The target is the phage head-tail connector protein from the Bacillus subtilis group.

Target sequence: MQSLVNVKTLIPIKKDDVSKDDILILLIKRAEETVLGYCNLDELKPGMLSIVEDIAIIYYRNRRVQNLKGQTKGSLSETYRDDLPPTIYKRLNRFRRLKMA

Starting minibinder sequence: SPKEFKKRLADEYNEKIDAGAEPFASLADVGTRLINNMDMSKSERKEVYKDLQKIIKKALPLESDESIKSALKGARIN

Folding the sequences together gives this model.
């Protein structure tokens, strides 16, 4: 809930405009899964929520750019990139555990 | 032994990460301390040094080979 409020503030989207809430909740969840997978964690640690929120905003803006171009291809190779900026990975590395036998 | 080195490296590094320590410096420091202090032969020290370089590169892929070598210069691999 607080992450949705924070993400809407940063995009920005007005608090009482709920038209994007469902997609934003989904993108926040996807960002959380990305963060947990990269860091080899089962749950978020304090300080990781702002990174999740920043990733969700990146996902949201990437989808908006796709829609503004007005073109959707059946090919999956072309238009949406899941790569994150290097600065996101630098921030995540503070939390990234080693997977060793 | 090299297998024991890898296990101790992961355990000690993960404790530091759980406590909020900086990842690159922590991995280099734990790795260097283990190389210098564990009971290993000269050939084993060289083997784990190469292993440590690979582990750092895989875990922290944005670090250059030059920065990794500089961070590990305190390791006694004579």
């Amino acid at each position: 809930m607080q992450s949705l409020v924070n993400v809407k503030t940063l995009i920005p989207i007005k608090k009482d405009d709920v038209s994007k809430d469902d997609i934003l909740i989904l993108l926040i969840k996807r960002a959380e899964e990305t963060v947990l997978g990269y860091c080899n964690l089962d749950e978020l640690k304090p300080g990781m929520l702002s990174i999740v929120e920043d990733i969700a905003i990146i996902y949201y803006r990437n989808r908006r750019v796709q829609n503004l171009k007005g073109q959707t291809k059946g090919s999956l190779s072309e238009t949406y990139r899941d790569d994150l900026p290097p600065t996101i990975y630098k921030r995540l590395n503070r939390f990234r555990r080693l997977k060793m036998a | 032994s090299p297998k024991e080195f890898k296990k101790r490296l992961a355990d000690e590094y993960n404790e530091k990460i759980d406590a909020g320590a900086e990842p690159f410096a922590s991995l280099a420091d734990v790795g260097t301390r283990l190389i210098n202090n564990m009971d290993m032969s000269k050939s084993e020290r060289k083997e784990v040094y190469k292993d440590l370089q690979k582990i750092i590169k895989k875990a922290l892929p944005l670090e250059s080979d030059e920065s990794i070598k500089s961070a590990l210069k305190g390791a006694r691999i004579n």

All structures here are computed, so every effect on binding is a prediction, not a measurement.

The A59L variant is likely to bind the target more avidly than the starting design. Ala59, in a binder loop, offers only a backbone hydrogen bond to target Arg96. Leucine keeps that bond and also rests against Arg96 and Leu98, probably covering surface that a methyl group cannot reach. Elsewhere, binder Tyr13 gains contacts with target Arg96 and Arg97, while binder Lys6 and Ala10 leave target Met100. This candidate becomes the parent sequence, on which the next substitution is made.

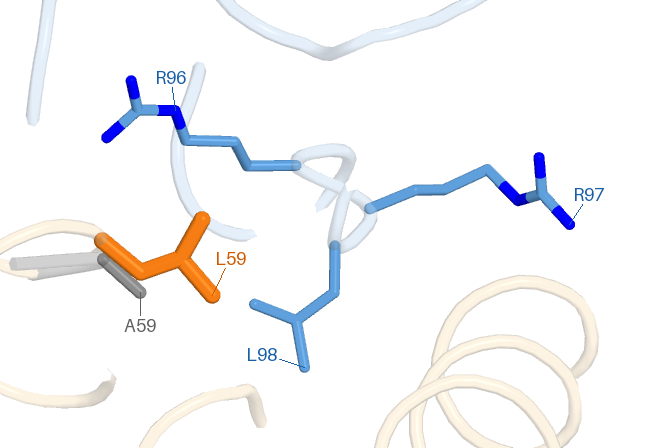
A59L, with the old side chain in gray, the new one in orange, and target Arg96, Arg97 and Leu98 in blue. In every panel, a dashed line is a polar contact in that particular model; the text follows the consensus of the predictions, so the two can differ.

Set against the parent sequence, the L59F variant has superior predicted binding. Phenylalanine preserves the leucine's contacts and adds target Arg97, suggesting that a broad ring suits the hydrocarbon portions of this arginine-rich stretch. Binder Tyr13 gives up its recent gains, but Ala10 returns to target Met100. Phe59 is carried forward.

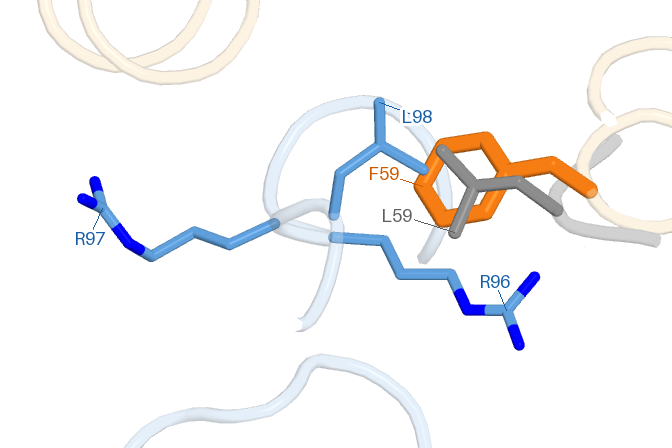
L59F beside target Arg96, Arg97 and Leu98.

Y13W probably impairs binding severely. Tyr13, on the binder's first helix, lies against target Leu98. With tryptophan there, the binder cannot be placed reliably on the target, so there are no new contacts to interpret. The larger ring may not fit the space that tyrosine occupies. Tyr13 stays.

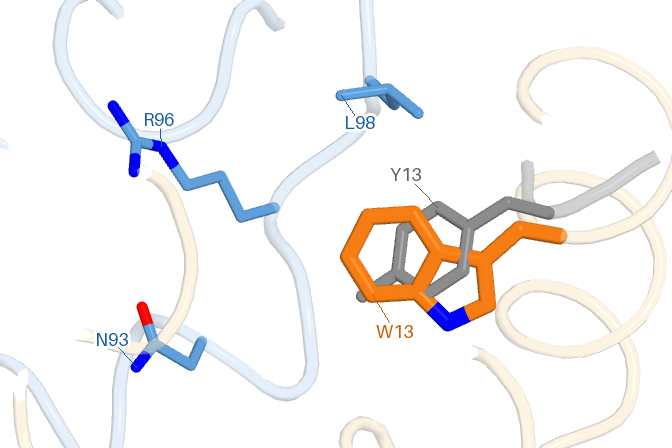
Y13W with target Asn93, Arg96 and Leu98.

The predicted affinity conferred by L60K far exceeds that of the parent sequence. Leu60, in the binder loop, simply leans on target Asn93. Lysine lies against target Tyr38 and Tyr89, while its backbone hydrogen-bonds to Tyr38 and Asn93. A flexible chain with a positive tip is a natural partner for aromatic rings, and it may help seat the whole loop.

Consistent with that reading, binder Phe59 now meets target Asn93, binder Pro61 meets target Pro86, and the backbone of binder Gly20 bonds to target Arg94. Some contacts lapse, including the backbone bond from Phe59 to target Arg96. Lys60 joins Phe59 in the parent sequence.

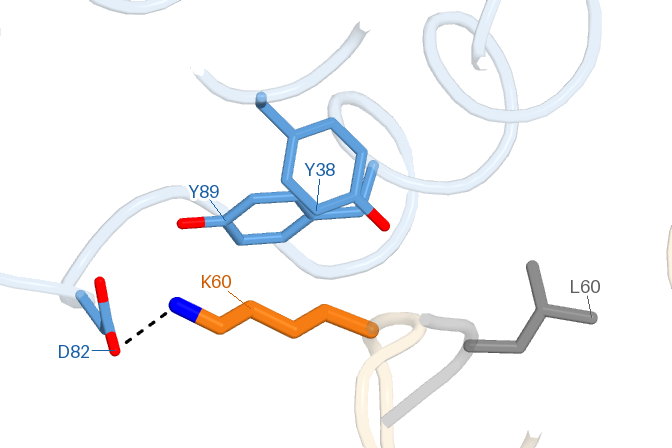
L60K, with the old binder laid onto the new pose, near target Tyr38, Asp82 and Tyr89.

The Y13H variant shows greatly reduced binding in the model. Histidine still touches target Leu98, but binder Lys60 loses its backbone bonds to target Tyr38 and Asn93 and its contact with Tyr89. The smaller, more polar ring may alter how the binder sits, with consequences that extend to the loop. The candidate is set aside.

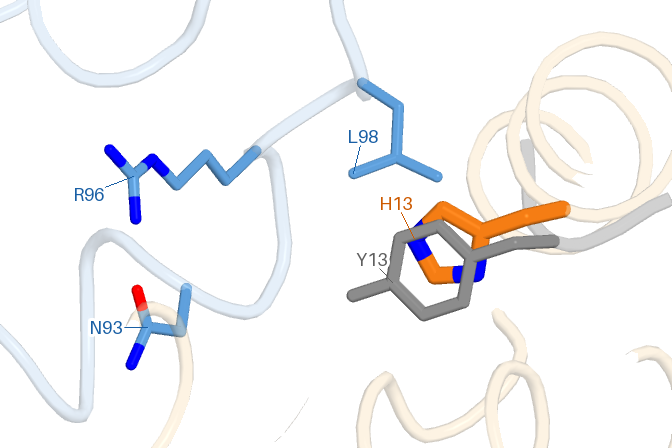
Y13H alongside target Asn93, Arg96 and Leu98.

Applied to this binder, E22Q is predicted to be neutral for binding. Glu22, in the loop after the binder's first helix, only grazes target Arg94, and glutamine does the same. The negative charge apparently contributes little despite the nearby arginine. The parent sequence keeps Glu22.

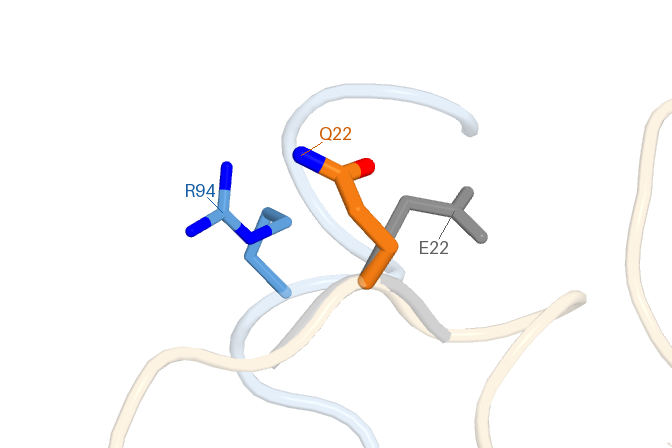
E22Q next to target Arg94.

The F59Q variant is likely to bind much less avidly than the parent sequence. Glutamine still contacts target Arg96 and Leu98, and even hydrogen-bonds to Arg96 and, through its backbone, to Asn93. However, binder Lys60 loses its bond to target Tyr38 and its contact with Tyr89. New polar bonds seem a poor exchange for a large hydrophobic side chain, in keeping with the progression from alanine through leucine to phenylalanine. Phe59 is retained.

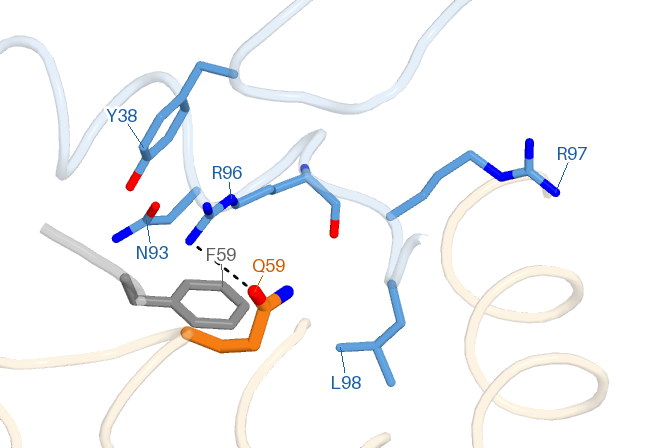
F59Q among target Tyr38, Asn93, Arg96, Arg97 and Leu98.

When the D18N variant is set against the parent sequence, its computed binding is essentially indistinguishable. Asp18, on the binder's first helix, forms salt bridges with target Lys45 and Arg97, whereas asparagine makes only a hydrogen bond to Arg97. Either the bridges add little, as is common near solvent, or new contacts from binder Ile17 and Lys58 compensate. Asp18 remains.

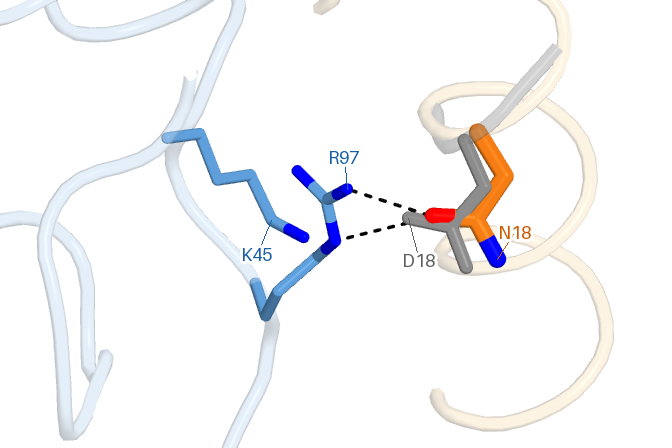
D18N with target Lys45 and Arg97.

Y13D probably weakens binding a great deal. The aromatic ring that rests on target Leu98 gives way to a short, charged side chain, and no dependable bound arrangement emerges. Taken with the tryptophan and histidine candidates, this suggests that the position needs a ring of about tyrosine's size and character. The substitution is dropped.

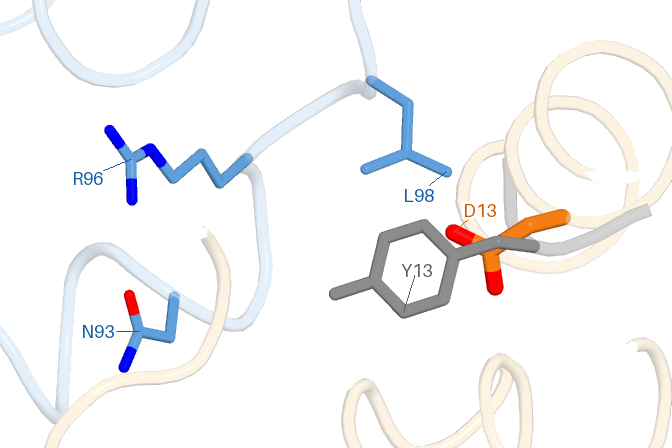
Y13D with target Asn93, Arg96 and Leu98.

The modelled affinity conferred by K60M trails that of the parent sequence by a wide margin. Methionine merely brushes target Asn93, without lysine's backbone bonds or tyrosine contacts, and binder Pro61 comes away from target Pro86 and Lys90. Since methionine is also long and flexible, those properties alone appear insufficient. Lys60 stays.

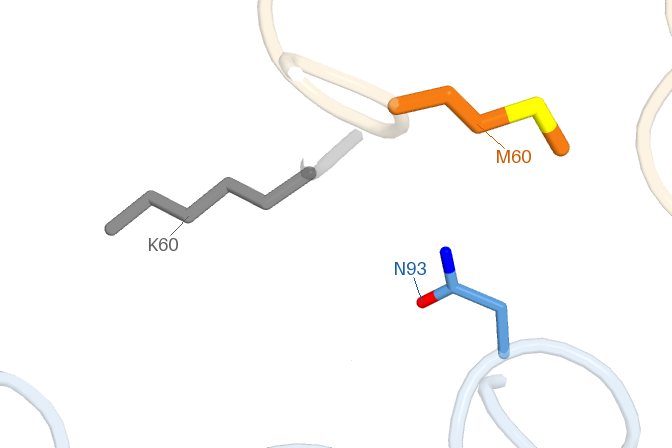
K60M near target Asn93, with the old binder superimposed on the new pose.

The K58D variant shows essentially unchanged binding in the prediction. Lys58, on the binder's third helix, makes only glancing contact with target Tyr38 and Arg96. Aspartate forms a salt bridge with Arg96, but the cost of stripping water from the charges may cancel the attraction. The candidate is not adopted.

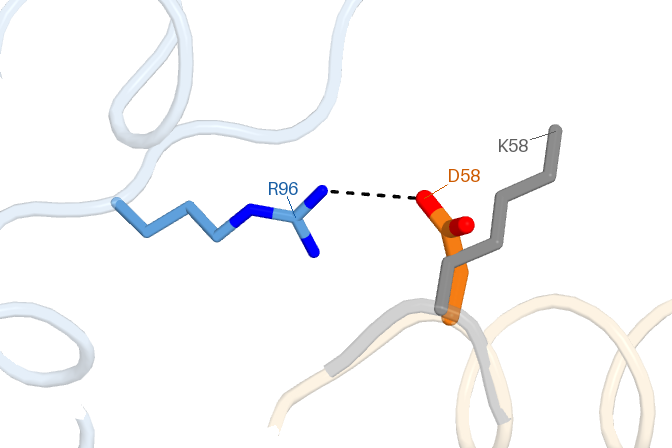
K58D beside target Arg96.

In this binder, K7H is expected to be neutral for binding. Lys7, on the first helix, has no consistent contact with the target, and histidine only skims target Ala101. The position seems too peripheral for this exchange to matter, and Lys7 is kept.

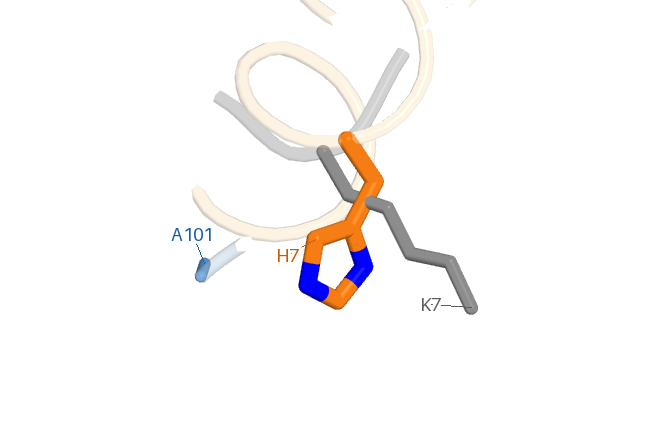
K7H near target Ala101.

The K60Q variant is likely to bind far less avidly than the parent sequence. Glutamine scarcely reaches target Asn93 and makes none of lysine's contacts with Tyr38 and Tyr89. The backbone bond from binder Gly20 to target Arg94 also disappears. A polar but uncharged tip apparently cannot stand in for lysine's amine, so the parent sequence is unchanged.

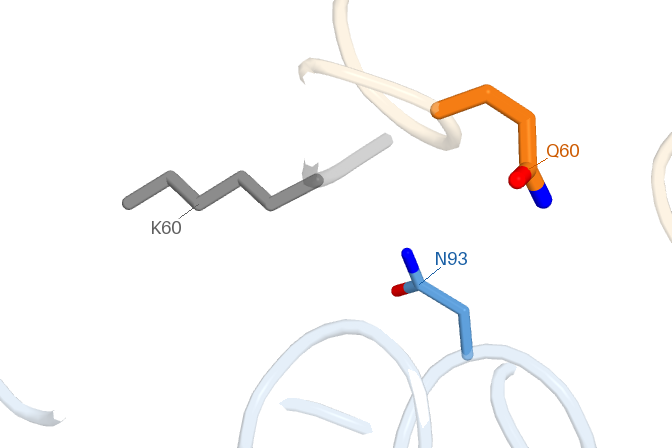
K60Q and target Asn93, with the old binder overlaid on the new pose.

Compared with the parent sequence, the K60F variant has markedly inferior predicted binding. Phenylalanine might seem a good partner for the target's tyrosines, but it settles against Asn93 instead, as the original leucine did. Binder Ile55 also loses target Leu98, and binder Pro61 loses target Pro86. The hydrophobic bulk favored at position 59 does not seem to serve its neighbor, and the candidate is discarded.

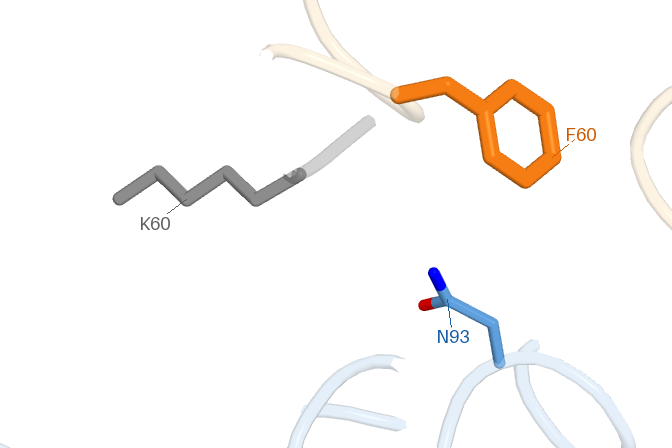
K60F by target Asn93, with the old binder laid onto the new pose.

D18E probably makes no appreciable difference to binding. The longer glutamate keeps the salt bridge to target Arg97 but not the one to Lys45. Together with D18N, this suggests that the Lys45 bridge is dispensable, although every residue tried here still engages Arg97. The binder keeps Asp18.

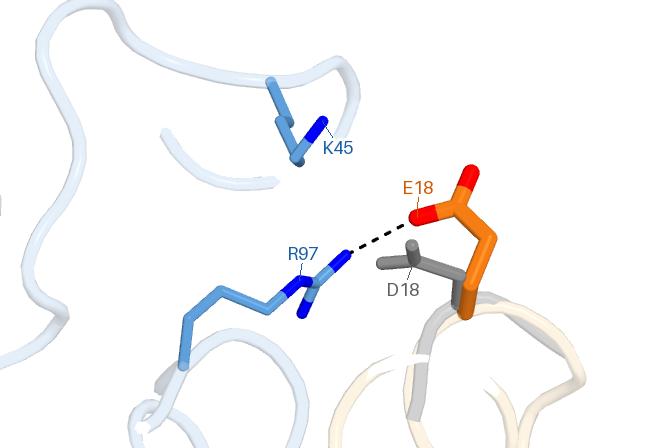
D18E alongside target Lys45 and Arg97.

The affinity expected from K60R falls far short of that of the parent sequence. Arginine preserves the positive charge yet finds no stable contact with the target, and binder Pro61 separates from target Pro86 and Lys90. Charge alone therefore seems insufficient. The broad, flat guanidinium group may not fit where lysine's slender chain and compact amine do. Lys60 is retained.

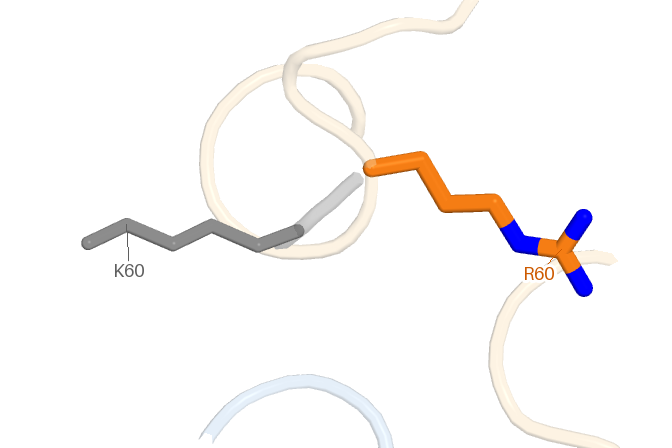
K60R, with the old binder laid onto the new pose and no target residue close enough to draw.

The N14V variant shows sharply reduced binding in the model. Asn14, on the binder's first helix, rests against target Arg97 and hydrogen-bonds to the backbone of Leu98. Valine keeps the Arg97 contact but has no polar group to make that bond, which plausibly contributes to the loss. Binder Asp18 also loses its bridge to target Lys45. Asn14 stays.

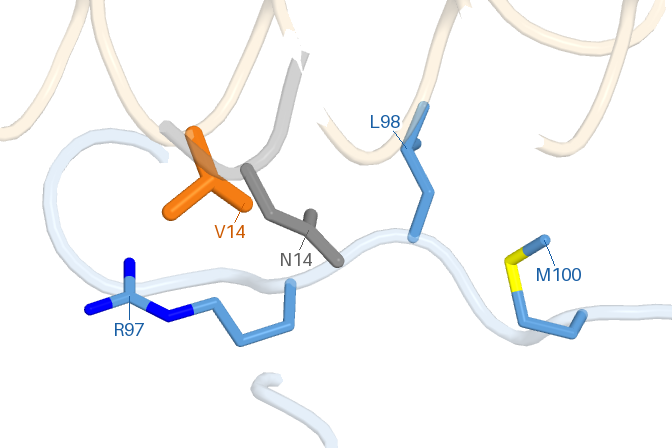
N14V with target Arg97, Leu98 and Met100.

Applied to this binder, N14Y is predicted to be strongly detrimental to binding. Tyrosine retains the contact with target Arg97, bonds to the Leu98 backbone and reaches Met100, but the binder shifts. Its Ala10, Asp18 and Phe59 lose their respective interactions with target Leu98, Lys45 and Arg96. Read with N14V, this implies that the hydrogen bond must come from a compact side chain. The substitution is not kept.

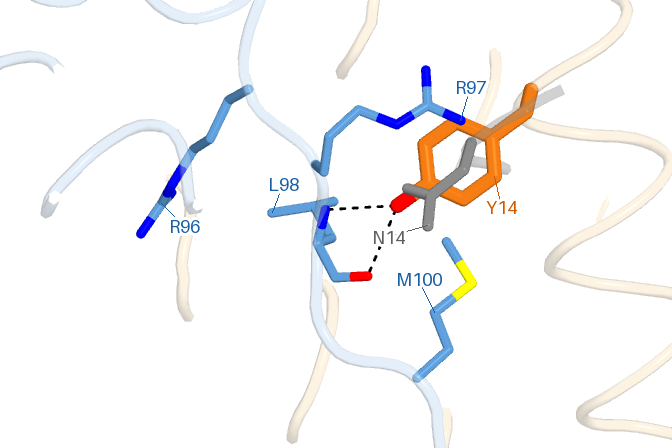
N14Y among target Arg96, Arg97, Leu98 and Met100.

The A19K variant is likely to bind about as well as the parent sequence. Neither alanine nor lysine makes lasting contact with the target from this site on the binder's first helix, so the added charge has no evident partner. Binder Lys7 gains target Met100 and binder Ala10 loses target Leu98, with no apparent net effect. Ala19 remains.

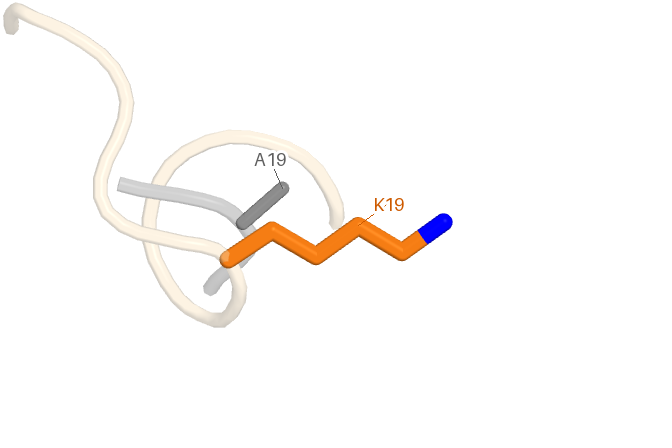
A19K, with no target residue near enough to be drawn.

The best design overall carries A59F/L60K and is predicted to bind far better than the starting design, with a confidently modelled interface.

Final sequence: SPKEFKKRLADEYNEKIDAGAEPFASLADVGTRLINNMDMSKSERKEVYKDLQKIIKKFKPLESDESIKSALKGARIN

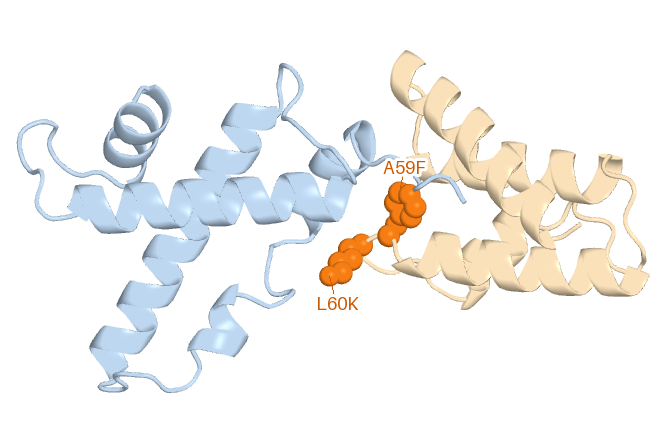
The whole final complex, with the target in pale blue, the binder in pale orange and the A59F/L60K side chains as orange spheres.

The predictions favor a binder that holds the target's Arg96 to Met100 loop with both its first helix and the loop after its third helix. In that binder loop, position 59 does best with a large hydrophobic side chain, phenylalanine among those tried, against target Asn93, Arg96 and Leu98. Position 60 calls for lysine, which engages target Tyr38 and Tyr89 and seems to help seat binder Pro61 on target Pro86 and Lys90. On the first helix, the preference is for tyrosine at 13, against target Leu98, and a compact hydrogen-bonding residue, asparagine, at 14.

The models argue against glutamine at binder position 59, tryptophan, histidine or aspartate at 13, valine or tyrosine at 14, and every tested alternative to Lys60, even arginine. Positions 7, 18, 19, 22 and 58 tolerate the substitutions tried but gain nothing from them. Predicted binding to this target depends more on the precise fit of a few side chains than on adding salt bridges around them.